# Designing a minibinder for Bradysia odorant-binding protein 43

The target is odorant-binding protein 43 from Bradysia.

Target sequence: MKHCLVVLCWIAAVLADEWTVKHSSDLKLARSKCATTLNVPDDAFSNYQQRIFSDSDPLAKAYIGCVFKELGVFGDNGFYVDRVVSQFVTEPADAARLEKCSEKIDTDTSDDIWAFRAFRCFTKVNEPEFYMQLDMTD

Starting binder sequence: SEAKIQQLLRELEAMMDDPPAALRRGVEFVAEQKGMSPEEALRVAEDGIRGRIVELYAELAALEAQGASPEAIELTRRKIRFFKTVLFSQ

All structures and all effects on binding described here are computed rather than measured.

## Candidate 1: Y57A

The change Y57A, in helix 3 of the binder, is predicted to be severely damaging. In the starting design, the tyrosine rests against target T90, E91 and P92 and forms hydrogen bonds with the backbone of target V89 and E91. With alanine, the binder can no longer be placed reliably on the target. A methyl group probably leaves this surface uncovered, and it cannot replace the tyrosine hydroxyl. The starting sequence remains the working design.

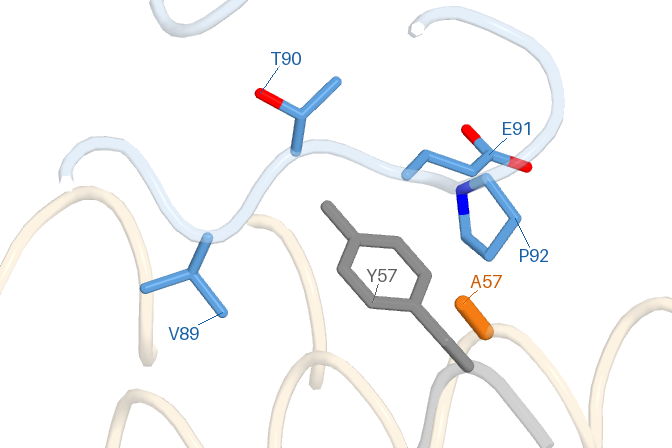
Binder Y57A beside target V89, T90, E91 and P92, with the old side chain in gray, the new one in orange and target residues in blue. Throughout, dashed lines are the polar contacts of just the one model drawn; some don't hold up in repeat predictions, and the text doesn't count them.

## Candidate 2: Y57H

With Y57H at the same position, predicted binding is much weaker, and no dependable complex emerges. Histidine retains an aromatic ring and can form hydrogen bonds, but it is shorter and more polar than tyrosine. It may be unable to cover target T90 to P92 while also reaching the backbone, which suggests that a ring alone is insufficient here.

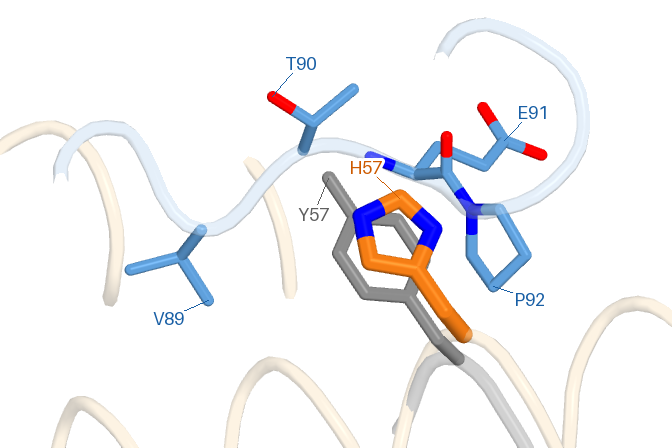
Binder Y57H beside target V89, T90, E91 and P92.

## Candidate 3: F88M

The modelled interface deteriorates sharply after F88M in binder helix 4. Binder F88 lies against a target phenylalanine that happens to share its number, F88, whereas the methionine variant has no well-defined placement. Both side chains are hydrophobic, so the likely difference is shape: a flexible chain is a poor substitute for a broad, rigid ring facing another ring.

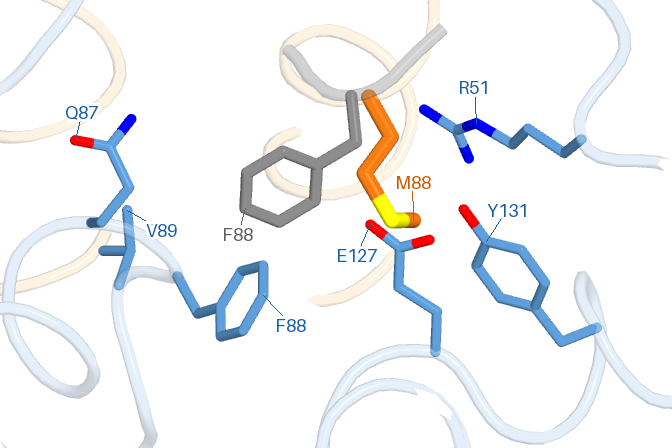
Binder F88M with nearby target residues, including Q87, F88, V89 and Y131.

## Candidate 4: A62E

Introducing A62E into binder helix 3 makes predicted binding far weaker. The alanine has no consistent contact with the target, yet glutamate leaves the whole complex uncertain. The contacts do not explain this result, although a larger, charged side chain might disturb the binder's own fold.

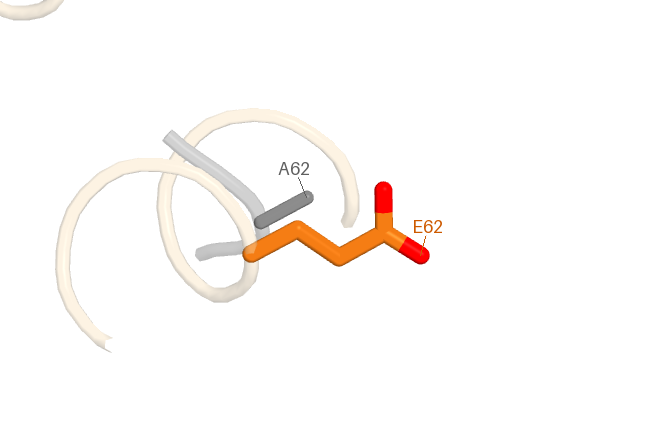
The A62E change in the binder.

## Candidate 5: R50W

R50W, also in binder helix 3, is predicted to be highly damaging. The arginine lies along target V21 and V89 and donates hydrogen bonds to the backbone of target S86 and Q87. Tryptophan yields no credible bound arrangement. It offers ample hydrophobic surface, but probably cannot reproduce the combination of a slender stem and a polar tip that reaches backbone carbonyls.

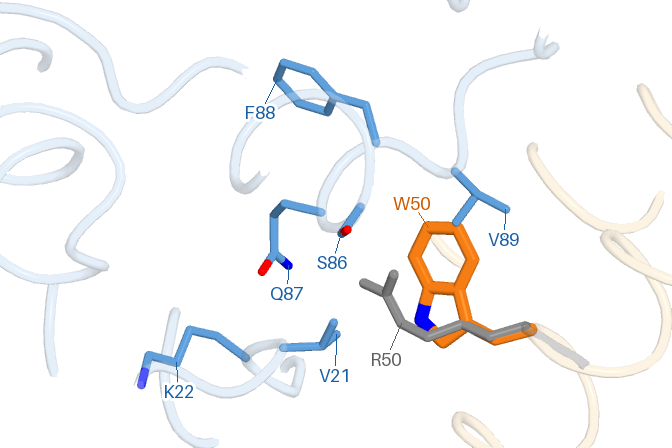
Binder R50W near target V21, S86, Q87 and V89.

## Candidate 6: R43Q, E46A, Y57M and R81H

This candidate combines R43Q, E46A and Y57M in helix 3 with R81H in helix 4, and the modelled interface deteriorates greatly. In the working design, binder R43 hydrogen-bonds to target H23 and S25 and forms a salt bridge with target D26. Binder E46 hydrogen-bonds to target S24, binder Y57 covers target T90 to P92, and binder R81 only grazes target E129.

The variant has no reliable position on the target. Losing the charge at binder position 43, the carboxylate at 46 or the ring at 57 could each contribute, but their effects cannot be separated.

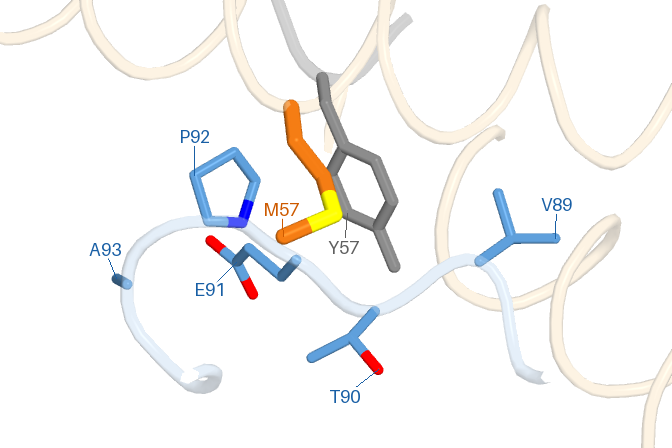
Binder Y57M beside target V89, T90, E91, P92 and A93.

## Candidate 7: D47N

Predicted binding becomes much weaker with D47N in binder helix 3. The aspartate touches target H23 and hydrogen-bonds to it, while the asparagine variant cannot be docked with confidence. The two side chains are almost the same size, so the result suggests a need for the negative charge, or for a carboxylate's strength as a hydrogen-bond acceptor.

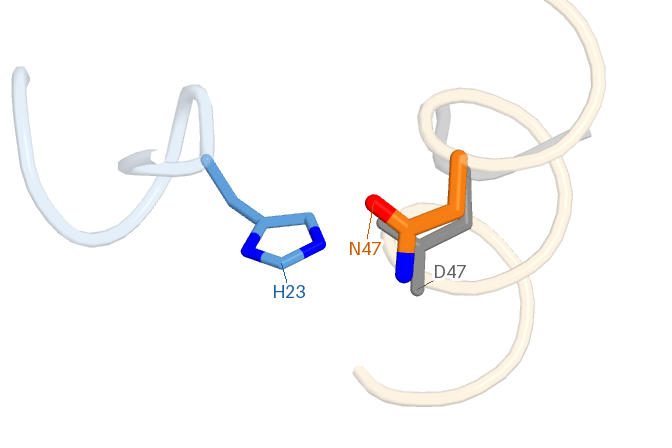
Binder D47N beside target H23.

## Candidate 8: V27P

The change V27P, in binder helix 2, is predicted to be advantageous. Neither valine nor proline makes a lasting contact with the target. Elsewhere, binder R43 loses its backbone hydrogen bond with target H23 and its hydrogen bond to target S25, so the contacts do not account for the gain. Proline restricts the backbone and often bends a helix, which might adjust how the binder's helices fit together. V27P is carried forward into the working design.

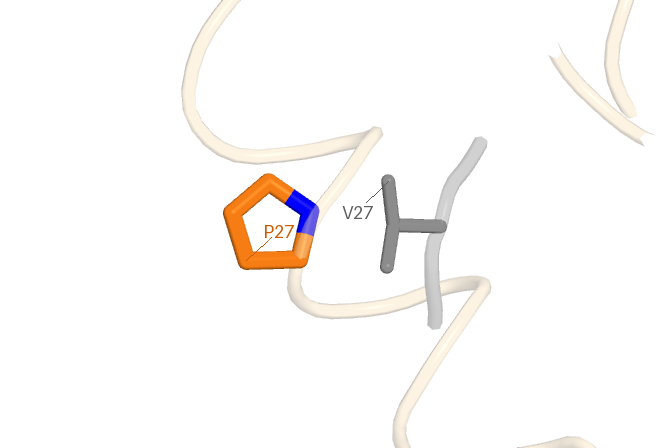
The V27P change in the binder.

## Candidate 9: R50E

Reversing a charge in binder helix 3 with R50E makes predicted binding far weaker than that of the new working design. Arginine's contacts with target V21, S86, Q87 and V89 give way to an unresolved complex. Glutamate is shorter, and its carboxylate cannot donate hydrogen bonds to backbone carbonyls. As with tryptophan, the loss of arginine's reach and donor geometry is a plausible cause.

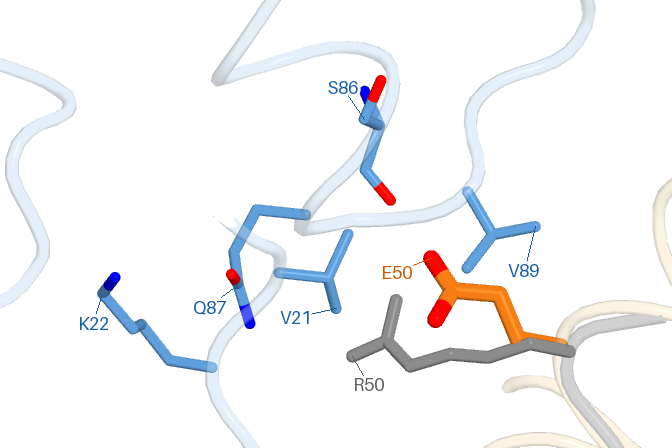
Binder R50E near target V21, K22, S86, Q87 and V89.

## Candidate 10: D18N

D18N, in a binder loop, is predicted to be very damaging. The aspartate does not regularly touch the target, but with asparagine the binder's placement becomes doubtful. No interface contact explains this, and a role in shaping the loop is only a possibility.

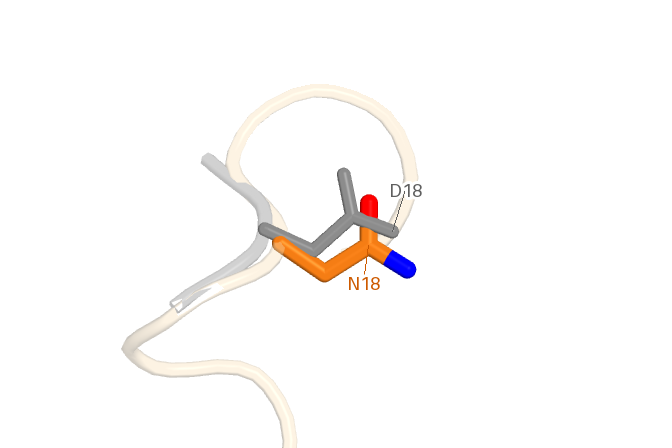
The D18N change in the binder.

## Candidate 11: V44A

Shortening a side chain in binder helix 3 with V44A is predicted to be tolerated, leaving binding about the same. Neither residue engages the target steadily, which may be why the size matters little. Neighbouring binder R43 regains its hydrogen bond to target S25, without a clear benefit. The working design keeps valine at this step.

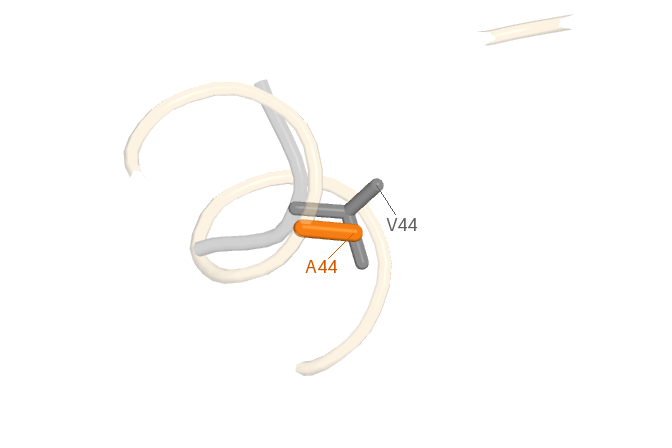
The V44A change in the binder.

## Candidate 12: G35D

With G35D in a binder loop, the modelled interface deteriorates markedly. Position 35 has no persistent target contact before or after, but the binder shifts on the target. Binder K84 loses its hydrogen bond to the backbone of target V89. Binder E64 also ceases to sit close to the like-charged target E91, a relief that is apparently too small to compensate. Glycine permits unusual backbone angles, so replacing it may reshape the loop in this sequence. The working design is unchanged.

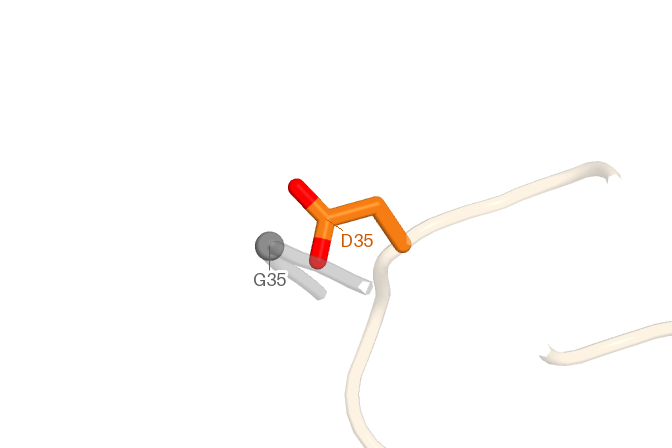
The G35D change in the binder.

## Candidate 13: E39R, L42R, D47P and R81K

Together, E39R, L42R and D47P in helix 3 and R81K in helix 4 are predicted to be severely damaging. Beforehand, binder E39 touches and hydrogen-bonds to target S25, and binder D47 does the same with target H23. Binder L42 only brushes target S24, and binder R81 has no regular partner on the target.

Afterwards, no trustworthy complex is obtained. Proline removes the carboxylate that appeared important in candidate 7 and may distort helix 3, although the other changes could share the responsibility.

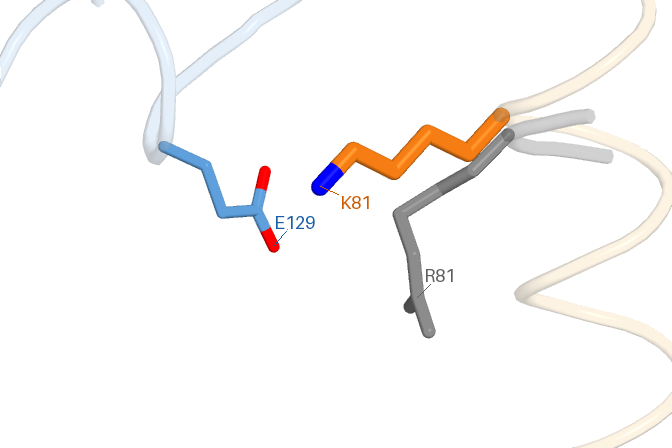
Binder R81K near target E129.

## Candidate 14: E39R, E46M, I53K and R81S

Predicted binding is much weaker when E39R, E46M and I53K in helix 3 accompany R81S in helix 4. In the working design, binder E39 and E46 hydrogen-bond to target S25 and S24, respectively, and binder I53 sits against target V89. Binder R81 makes no stable contact.

The variant's binding mode is undetermined. It removes two carboxylates from a polar patch and puts a charge where a hydrophobic contact was. Either could be costly, but no single change is isolated.

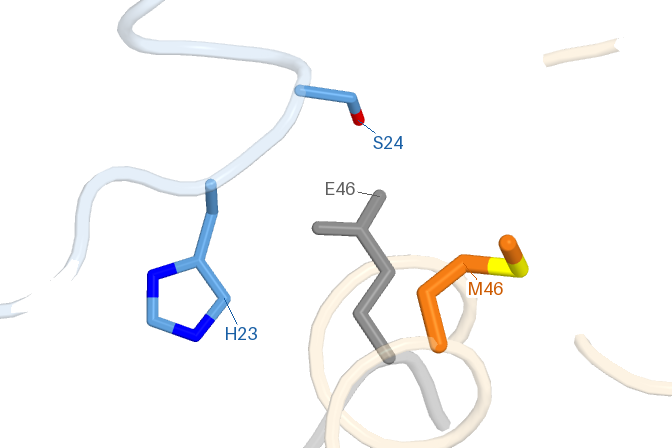
Binder E46M beside target H23 and S24.

## Candidate 15: G26V, G35D, E40A and V44A

This candidate combines G26V in helix 2, G35D in a loop, and E40A and V44A in helix 3, and the modelled interface improves. None of these binder positions contacts the target consistently, before or after. The benefit is therefore presumably indirect, perhaps arising from the binder's internal packing or helix stability.

G35D alone is predicted to be highly damaging and V44A alone to be neutral, so the effect of a change evidently can depend on its companions. The gain cannot be assigned to any one of them. All four join V27P in the working design.

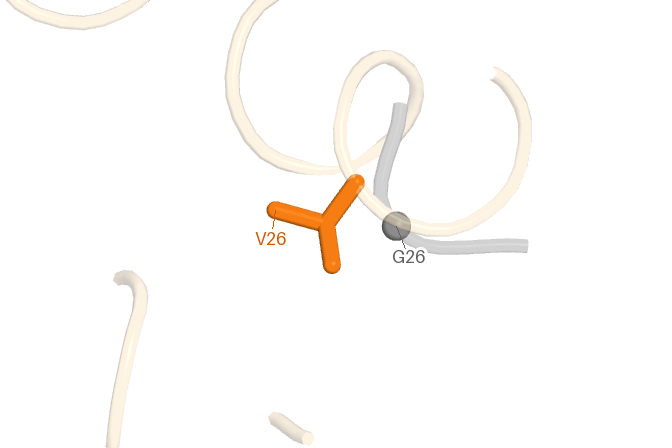
The G26V change in the binder.

## Candidate 16: E46S

E46S, in binder helix 3, leaves predicted binding far weaker than that of the updated working design. Glutamate fits against target H23 and S24, forming hydrogen bonds with both the side chain and the backbone of S24. The serine variant finds no convincing placement. Serine can also form hydrogen bonds, but it is uncharged and probably too short to span the gap.

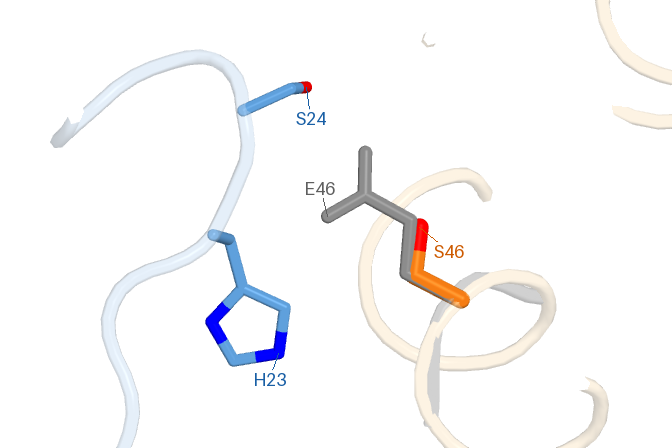
Binder E46S beside target H23 and S24.

## Candidate 17: R50F

The modelled interface deteriorates steeply with R50F in binder helix 3, and the bound arrangement becomes uncertain. Phenylalanine could in principle meet target V21 and V89, as arginine does, but its ring cannot donate hydrogen bonds to the backbone of target S86 and Q87. Along with R50W, this suggests that hydrophobic bulk does not satisfy the site.

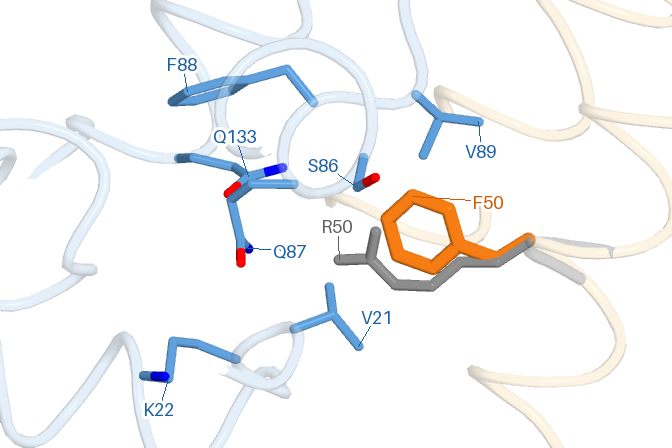
Binder R50F near target V21, S86, Q87, F88 and V89.

## Candidate 18: E46P, R50K, E64D and K84E

The combination of E46P, R50K and E64D in helix 3 with K84E in helix 4 is predicted to be highly damaging. In the working design, binder K84 hydrogen-bonds to the backbone of target V89 and lies against target E129 in a salt bridge. Binder E64 is near the like-charged target E91, while binder E46 and R50 make the contacts already described.

No reliable complex remains. Glutamate at binder position 84 could repel target E129, proline at 46 removes the carboxylate that meets target S24, and lysine at 50 keeps arginine's charge but lacks its broad donor group. The individual effects, including that of E64D, are unknown, and none of the changes is kept.

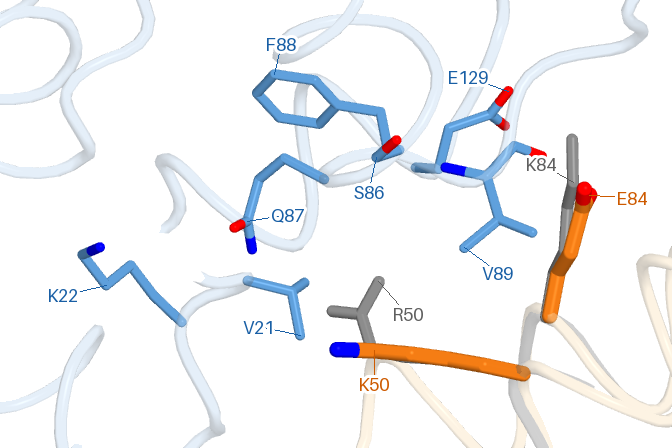
Binder R50K and K84E with target residues including V21, S86, Q87, V89 and E129.

## The final design

Candidate 15 is the best design overall, with predicted binding far stronger than at the start and a confidently modelled interface. It carries G26V, V27P, G35D, E40A and V44A.

Final binder sequence: SEAKIQQLLRELEAMMDDPPAALRRVPEFVAEQKDMSPEAALRAAEDGIRGRIVELYAELAALEAQGASPEAIELTRRKIRFFKTVLFSQ

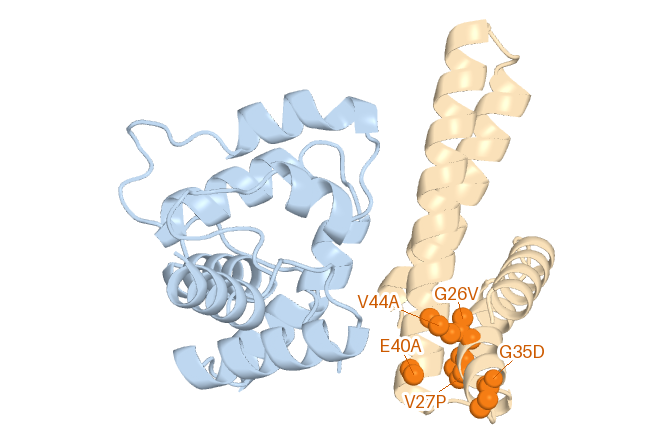
The final complex, with the target in pale blue, the binder in pale orange and side chains that differ from the start as orange spheres.

## What this target wants from a binder

The predictions favor charged, hydrogen-bonding side chains opposite target H23 to D26. Binder R43 meets target H23 and D26, the long carboxylate of binder E46 reaches target S24, and binder D47 engages target H23. Single changes support keeping the acids at 46 and 47, whereas the case for R43 rests mainly on its contacts.

Along target S86 to P92, the favored side chains combine close packing with hydrogen bonds to the backbone, as arginine does at binder position 50 and tyrosine at 57. Binder position 88 favors phenylalanine, which in the final model nestles against target F88, E129, M132 and Q133. Hydrophobic binder I53 covers target V89, and positively charged binder R77 and K84 pair with target E91 and E129, respectively, although these three are never changed alone.

The predictions argue against shortening binder E46, neutralizing D47, replacing R50 with an aromatic or acidic residue, or exchanging Y57 or F88 for smaller side chains. They favor preserving this interface and varying positions that do not contact the target, where all the computed gains arise. Such positions can also be sensitive, as A62E and D18N show, so each change needs to be judged in the sequence that will carry it.